An antibody Fv against a Seleniivibrio nucleotidyltransferase family protein

The starting design is an antibody Fv whose heavy and light chains sit across a helix of the target, a nucleotidyltransferase family protein from Seleniivibrio. All structures and binding effects here are computational predictions, with no experimental measurement behind them.

Target sequence: MRFGLKEETIKAINSVFASYPQIEKAVIFGSRAKGNYREGSDIDICLFGNIDFVLLQNIEISLDALNLPYTIDLVVYDNIQNDELKEHVERVGVSFNITY

Starting design: VH: EVQLQQSGPELVQPGASVKISCKTSGYGFRHNFMHWVKQSHGKSLEWIGGIYRNYGLTSYKQSFKDKATLTVDKSSSTAYMELNSLTSEDSAVYYCATRSFAYWGQGTLVTVSA VL: DILLTQSPAILSVSPGERVSFSCRASQSIGKYFHWFQQRINGSPRLLIEYATKLGSGIPSRFSGSGSGTDFTLTINSVESEDIADYYCQQVYSSPLTFGSGTKLEIK

Predicted structure:
Amino acid sequence: MRFGLKEETIKAINSVFASYPQIEKAVIFGSRAKGNYREGSDIDICLFGNIDFVLLQNIEISLDALNLPYTIDLVVYDNIQNDELKEHVERVGVSFNITY
Amino acid sequence: EVQLQQSGPELVQPGASVKISCKTSGYGFRHNFMHWVKQSHGKSLEWIGGIYRNYGLTSYKQSFKDKATLTVDKSSSTAYMELNSLTSEDSAVYYCATRSFAYWGQGTLVTVSA
Amino acid sequence: DILLTQSPAILSVSPGERVSFSCRASQSIGKYFHWFQQRINGSPRLLIEYATKLGSGIPSRFSGSGSGTDFTLTINSVESEDIADYYCQQVYSSPLTFGSGTKLEIK
Repeated sequence: MRFGLKEETIKAINSVFASYPQIEKAVIFGSRAKGNYREGSDIDICLFGNIDFVLLQNIEISLDALNLPYTIDLVVYDNIQNDELKEHVERVGVSFNITY
Repeated sequence: EVQLQQSGPELVQPGASVKISCKTSGYGFRHNFMHWVKQSHGKSLEWIGGIYRNYGLTSYKQSFKDKATLTVDKSSSTAYMELNSLTSEDSAVYYCATRSFAYWGQGTLVTVSA
Repeated sequence: DILLTQSPAILSVSPGERVSFSCRASQSIGKYFHWFQQRINGSPRLLIEYATKLGSGIPSRFSGSGSGTDFTLTINSVESEDIADYYCQQVYSSPLTFGSGTKLEIK
């Protein structure tokens, strides 16, 4: 169990990411990366790669199809405008067991 | 059930601007993406653009880049499209639709009078 | 931009007949493809998502097939309520594009 998530949950999410070769890296951040999460905390994922608007939508739809009991919030690293968020991802982010 | 309610019809003069609203209702529905589509009389559907409300990411069809501006208000679950510098070519029905296009608004008729 | 070519422009059939709509993409788009119905004075209605998945609340007489460049919508047994325009859409890349439509008429 990592980030307060069952291994099968992590595998399911990573299986979705693996079907999108444009995703170079996935990093979990926020409370689940820091360890101060609650049971219902969001899963905050920062994606790295050449990920445009349409691709991001298709990724989100694929994650929704997993029917997980979590909100998965996606951000694309190259689209981050807020310096504090970018620094947080760089400082706190942990590799989300993606095979690349 | 998810419903998208658009603002009412607009009759406007050339050169004016119009701001169309699209309010989402429906329990538990989360939509991070909203799309806007134009349909001129007797013509097919044309994608204008979309908005991902996390971090304000937008994408526009090139021909609409200087015509349309997409925004969202998370607190009221309302998306907006503003059309500027209206001409008769902008007379159409405008739709909002969810990320999967599973839910569409009822359409907003914009008529630009000569 | 990815061009979607729908054929024919008009289909005229009798109630109870099987009808198929064709849409061809100018490049391979996998299964990133939708079908819509639009009745007169109505909004578009999602029929088939991702080439083959029946939309929520859509009657089972509708089905979709194909991937890559060639896509087909089929109505198994046409009913009078199916009088509408039918559009295809690609959701593979920006800008998103629609076909020009096929009008279904019932004799």

Numbering is sequential along each chain. Antibody residues are labelled heavy or light, and all others belong to the target. Heavy Phe33 lies against Phe53, Leu56, Gln57 and Glu60 of the helix, while heavy Arg99 forms a salt bridge with Asp64. Heavy Tyr52 and Tyr55 reach the strand at Leu74 and Val75, and the light chain meets Val54, Asn58 and Ile61. Each mutant is built on and compared with the template, the best design so far, which is initially this one.

What happens when heavy R30T, R99I and S100Y are made together? The mutant ranks worse. In CDR-H3, heavy Tyr100 gains packing against Gln57 and Ile61 and a hydrogen bond to Asp64, but heavy Ile99 cannot keep the salt bridge. Heavy Thr30 also gives up a faint contact with Thr71 and Ile72. The tyrosine's gains apparently do not repay the loss of the arginines.

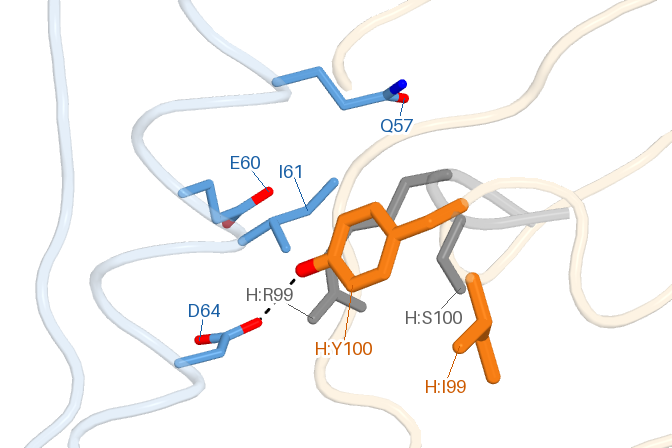
Heavy S100Y and R99I near Gln57, Glu60, Ile61 and Asp64, with old side chains gray, new ones orange and target residues blue. Here and below, any dashes link polar atoms that lie close in one sampled model; only those that persist from model to model count as bonds in the text.

How does heavy G50S fare alongside light Y32K and Y50K? It underperforms badly in silico. The light tyrosines had covered Asn58 and Ile61, and heavy Gly50 had just grazed Phe53. Flexible, charged lysines may be poor substitutes for flat rings, but the mutant has no reliable docked structure in which to check.

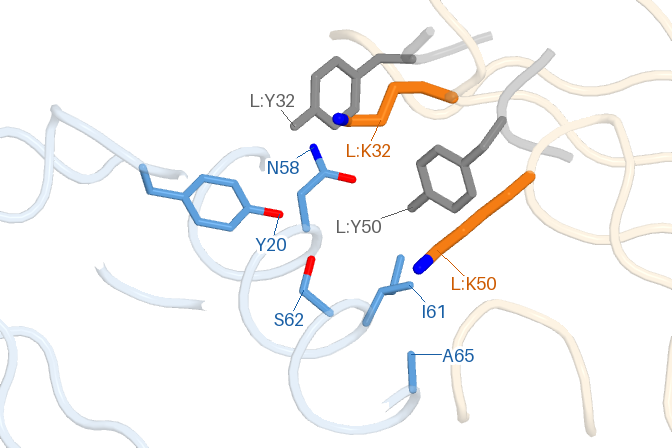
Light Y50K and Y32K near Tyr20, Asn58 and Ile61.

What do heavy L57F and light S94D do? They are expected to enhance affinity, and this mutant becomes the template. In CDR-H2, heavy Phe57 keeps the leucine's contacts with Phe53 and Asn79 and adds Asp52 and Leu56. Where the CDR-L3 serine only brushed Val54, light Asp94 rests against it and hydrogen-bonds to its backbone, despite the like charge of nearby Asp52. The heavy chain also gains hydrogen bonds to Glu60 and the backbone of Leu74 and Val76. Either mutation could be responsible.

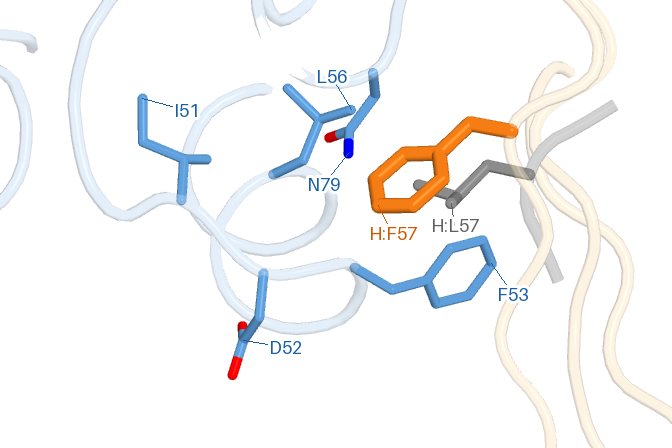
Heavy L57F near Asp52, Phe53, Leu56 and Asn79.

And heavy R30E with G50F? The pair is predicted to diminish binding sharply, and no convincing pose emerges. Heavy Arg30 had lain against Thr71, close to several acidic residues that could repel a glutamate. A ring replacing heavy Gly50 might also crowd the space beside Phe53.

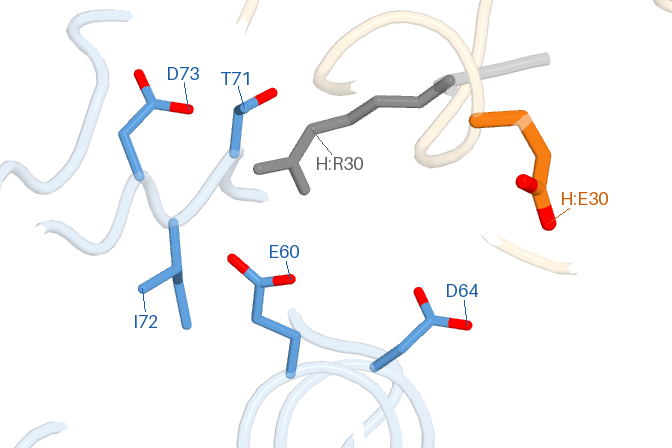
Heavy R30E near Glu60, Asp64, Thr71 and Asp73.

What follows from heavy Y55I with light Y32S and Y50I? This mutant ranks far worse. Heavy Ile55 still touches Val75 but loses the tyrosine's contact with Asn79 and its hydrogen bond to the Val76 backbone. Light Ser32 and Ile50 let go of Asn58 and Ile61, respectively. Removing three rings probably leaves too little surface in contact on both sides of the helix.

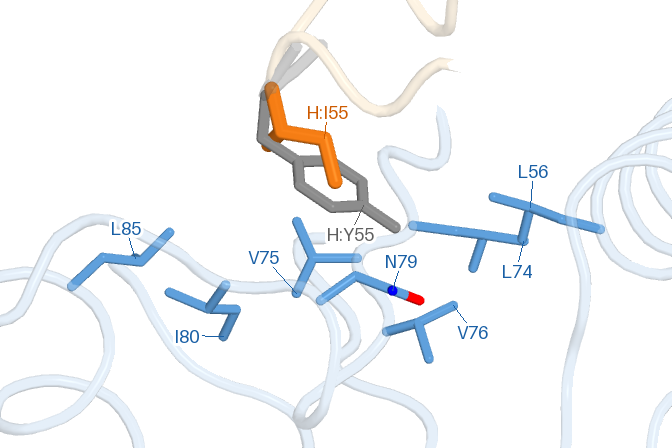
Heavy Y55I near Leu74, Val75, Val76 and Asn79.

Where do heavy F57Y and light Y92L leave us? The ranking is about the same, and the template stays. Heavy Tyr57 adds hydrogen bonds to Asn79 and the Phe53 backbone but no longer packs against Asp52. Light residue 92 remains peripheral, and light Tyr50 slips off Ile61. New hydrogen bonds need not bring a net gain.

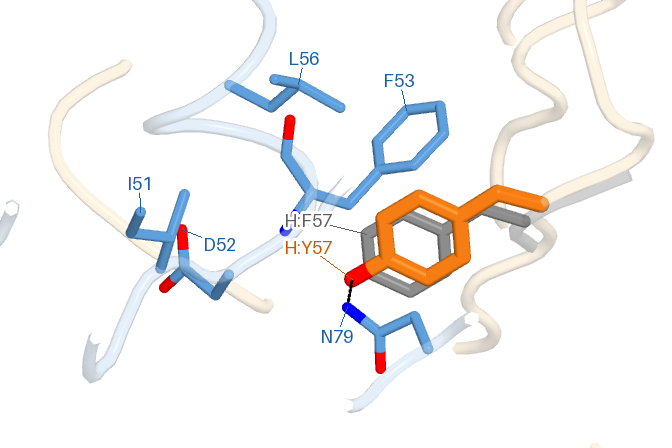
Heavy F57Y near Asp52, Phe53, Leu56 and Asn79.

What about heavy F33Y with G50W? A large reduction in affinity is expected, and the complex cannot be modelled with confidence. Heavy Phe33 had fitted against Phe53, Leu56, Gln57 and Glu60, where an added hydroxyl might be awkward. Tryptophan in place of heavy Gly50 is the much bigger change and the likelier obstacle, though the two are not separated.

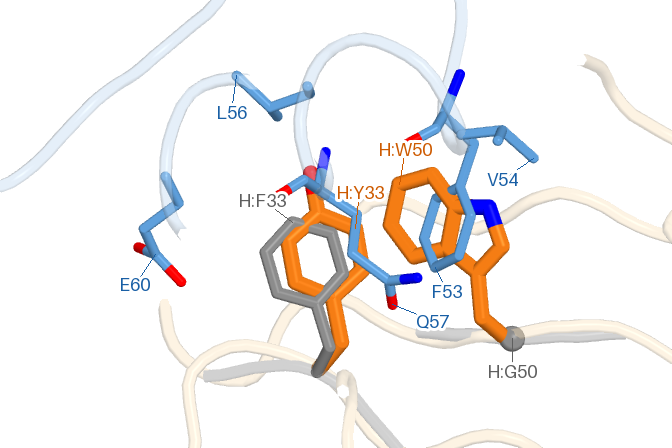
Heavy F33Y and G50W, overlaid on the template's pose, near Phe53, Leu56, Gln57 and Glu60.

How does CDR-H1 respond to heavy N32E and F33L? The mutant underperforms in silico. Heavy Asn32 had hydrogen-bonded to Glu60, whereas the glutamate makes no lasting contact, plausibly because the charges repel. Heavy Leu33 holds Phe53 and Gln57 but misses Leu56 and Glu60. Heavy Tyr52 shifts too, trading Glu60 and Leu74 for Phe53 and the Gln57 backbone.

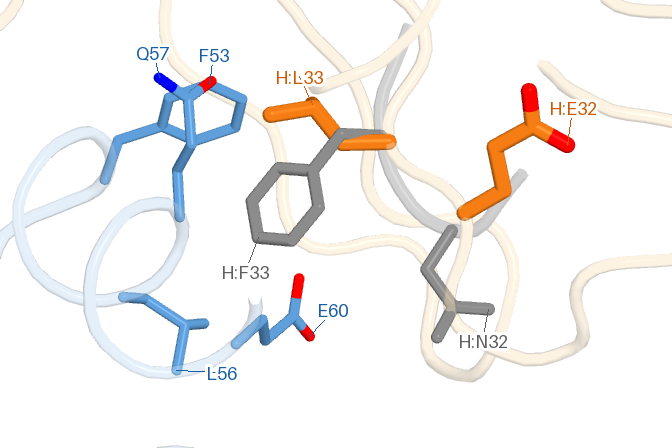
Heavy F33L and N32E near Phe53, Leu56, Gln57 and Glu60.

What comes of pairing heavy G50R with R99L? Predicted binding falls steeply, with no trustworthy pose. In the template, heavy Arg99 lies along Gln57 and Ile61 and forms salt bridges with Glu60 and Asp64, which leucine cannot do. Heavy Gly50 is again replaced as well, so the lost charge pairs may be only part of the cause.

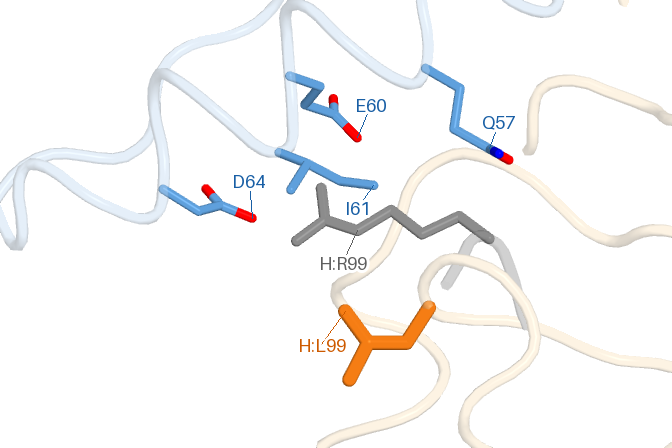
Heavy R99L, overlaid on the template's pose, near Gln57, Glu60, Ile61 and Asp64.

Suppose we make heavy F33M and Y55I? The result ranks worse. Heavy Met33, like leucine before it, reaches Phe53 and Gln57 but not Leu56 or Glu60. Heavy Ile55 merely skims Val75, and the hydrogen bonds from this loop to the Val76 and Leu74 backbone, made by heavy Tyr55 and Asn54, disappear. Both replacements are hydrophobic, which suggests that shape and reach matter too.

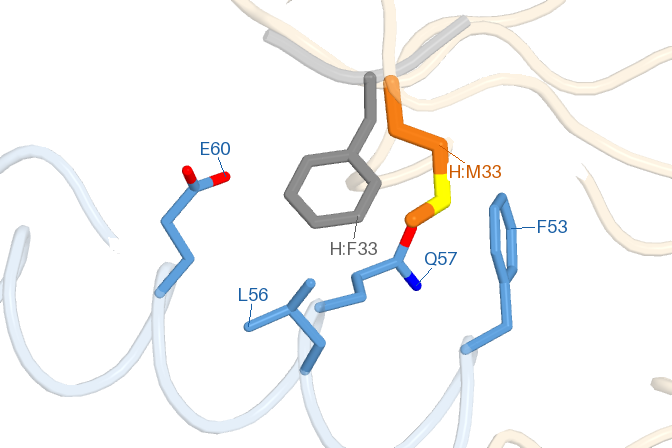
Heavy F33M near Phe53, Leu56, Gln57 and Glu60.

What is the effect of heavy F33I with Y52Q? This mutant outperforms the template in silico and takes its place. Heavy Ile33 loses Glu60 but, unlike leucine or methionine, keeps Leu56. Heavy Gln52 preserves the hydrogen bond to the Leu74 backbone while shedding the tyrosine's other contacts. Heavy His35 and Ser100 gain contacts with Gln57, and heavy Tyr55 exchanges Val76 and Asn79 for Leu85. With gains and losses so mixed, the contacts offer no clear explanation.

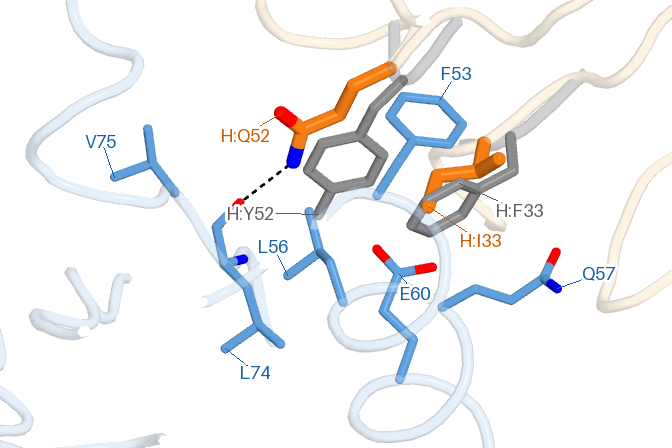
Heavy F33I and Y52Q near Phe53, Leu56, Gln57, Glu60 and Leu74.

Do heavy N54R and Y55W change the picture? Predicted affinity is essentially unchanged, so neither is carried forward. Heavy Arg54 turns a hydrogen bond with Asp73 into a salt bridge, and heavy Trp55 adds Phe29 to the contacts with Val75 and Leu85. This patch seems to accept a larger ring, without any evident reward.

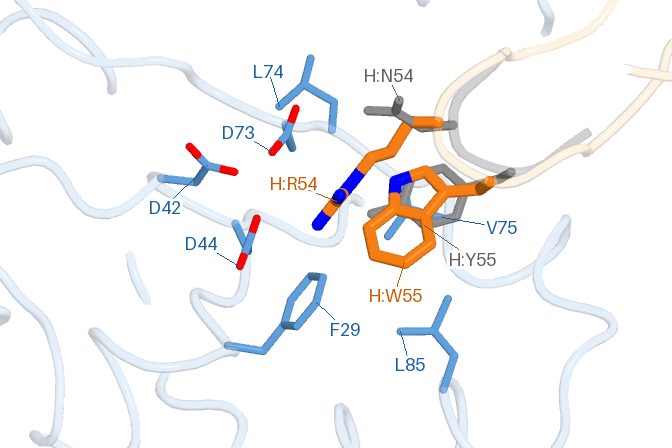
Heavy Y55W and N54R near Phe29, Asp73, Val75 and Leu85.

How do heavy I33L, G50L and T58I perform? Together they are expected to reduce affinity greatly. Heavy Leu50 now presses on Phe53, while heavy His35 loses that contact and heavy Leu33 retains only Gln57. Heavy Ile58 loses the threonine's faint touch on Phe53, and light Val91 its backbone hydrogen bond to Asn58. Filling the space by the glycine may displace its neighbours from the helix.

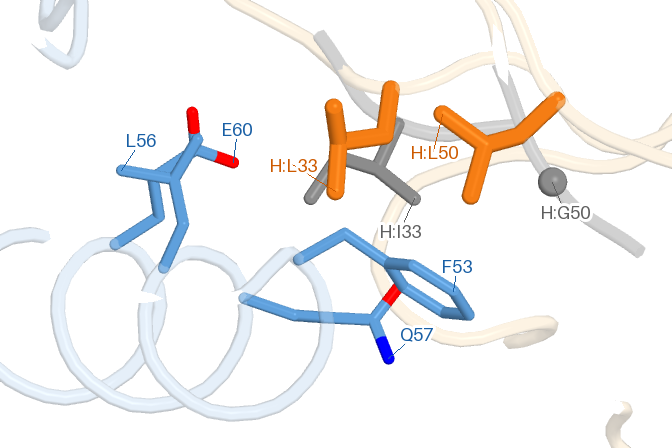
Heavy I33L and G50L near Phe53, Leu56, Gln57 and Glu60.

What happens with heavy I51L and light Y50I? The mutant is predicted to diminish binding. Heavy residue 51 hardly meets Phe53 in either form. Light Ile50, however, loses both the tyrosine's hydrogen bond to Asn58 and its packing against Ile61, and heavy His35 no longer packs against Gln57. The missing CDR-L2 tyrosine is the more plausible cause.

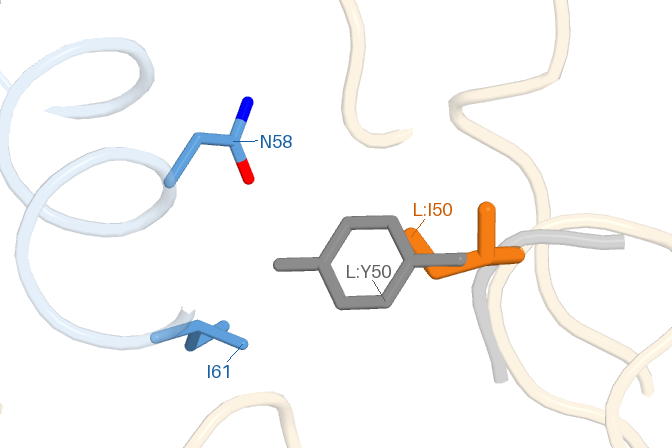
Light Y50I near Asn58 and Ile61.

And if we combine heavy I33F and F57Y with light Y32F? The combination is predicted to boost binding and becomes the template. Restored heavy Phe33 regains Glu60, and heavy Tyr57 covers Phe53 as well as Asn79. Light Phe32 keeps Asn58 and adds Tyr20, while light Val91 and Asp94 gain contacts with Val54 and Asp52. Broader aromatic packing may outweigh the loss of heavy Arg99's salt bridge to Asp64 and some heavy Ser100 packing. No single mutation can be credited, and heavy F57Y was earlier part of a neutral pair.

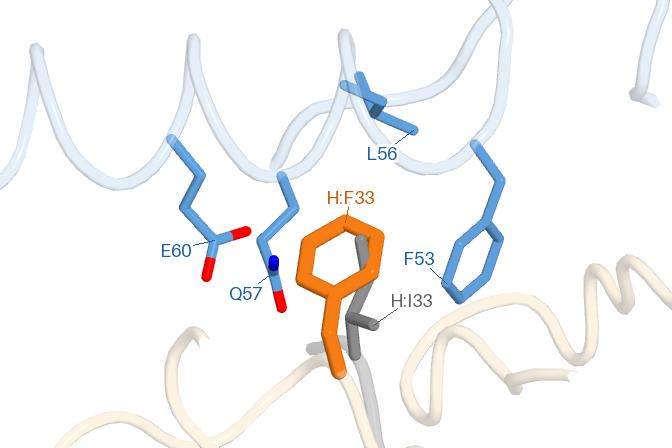
Heavy I33F near Phe53, Leu56, Gln57 and Glu60.

What do heavy Y55L and R99W bring? They rank far worse. Heavy Trp99 lies against Asp64, which the arginine now only grazes, but heavy Leu55 scarcely reaches Leu74 and Val75 and loses Leu85. Heavy Gln52 swaps its hydrogen bond to the Leu74 backbone for one to Glu60. A looser hold on the strand is a likely contributor.

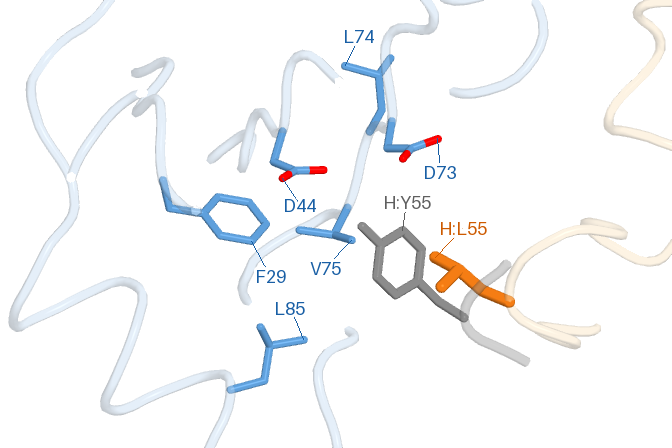
Heavy Y55L near Leu74, Val75 and Leu85.

How do heavy I51W, N54T and Y57P compare? They underperform by a wide margin in silico. Heavy Trp51 remains marginal at Phe53, and heavy Thr54 loses a slight contact with Asp73. Heavy Pro57 gives up Phe53 and barely reaches Asn79, and its rigid backbone may distort CDR-H2. The disturbance extends to CDR-H1, where heavy Asn32 releases Glu60 and heavy Phe33 releases Leu56.

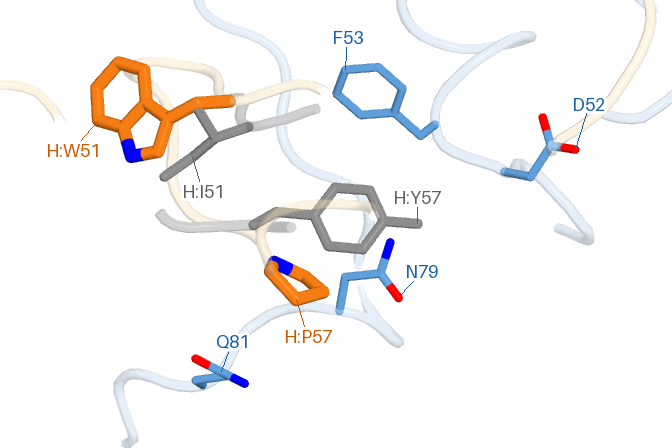
Heavy Y57P and I51W near Asp52, Phe53 and Asn79.

The best design overall is therefore the template made with heavy I33F, F57Y and light Y32F. It differs from the start by heavy Y52Q and L57Y and light Y32F and S94D, ranks far better, and has a confidently predicted interface.

Final design: VH: EVQLQQSGPELVQPGASVKISCKTSGYGFRHNFMHWVKQSHGKSLEWIGGIQRNYGYTSYKQSFKDKATLTVDKSSSTAYMELNSLTSEDSAVYYCATRSFAYWGQGTLVTVSA VL: DILLTQSPAILSVSPGERVSFSCRASQSIGKFFHWFQQRINGSPRLLIEYATKLGSGIPSRFSGSGSGTDFTLTINSVESEDIADYYCQQVYSDPLTFGSGTKLEIK

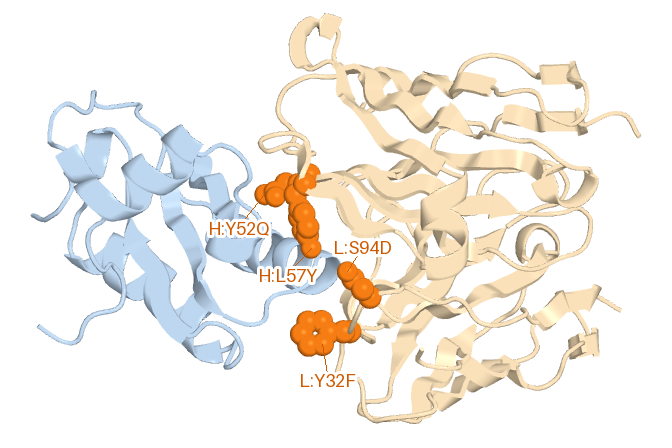
The whole final complex, with the target pale blue, the antibody pale orange and side chains that differ from the start as orange spheres.

So what does this target want? Although every mutant combines changes, the predictions consistently favor broad coverage of the helix from Phe53 to Ile61. Heavy Phe33 carries the centre, with isoleucine a workable alternative, supported by heavy His35 at Gln57 and an aromatic ring at heavy 57 over Phe53 and Asn79. Asn58 and Ile61 are best met by light Tyr50 and a ring at light 32. Light Asp94 hydrogen-bonds to the backbone at the start of the helix, despite neighbouring Asp52.

On the strand, the predictions favor a large aromatic at heavy 55 against Val75 and Leu85, and a hydrogen bond from heavy 52 to the Leu74 backbone, for which glutamine suffices. The acidic edge suits neutral polar or positive partners: in the final model, heavy Asn32 hydrogen-bonds to Glu60, and heavy Arg30 forms salt bridges with Glu60 and Asp73.

The predictions argue most strongly against replacing heavy Gly50, since every mutant that does so ranks far worse. They also disfavor glutamate at heavy 30 or 32, leucine or methionine at heavy 33, proline at heavy 57, and non-aromatic residues at heavy 55 or light 32 and 50. Hydrophobic replacements for heavy Arg99 appear only in poorer mutants, although its salt bridge to Asp64 seems dispensable.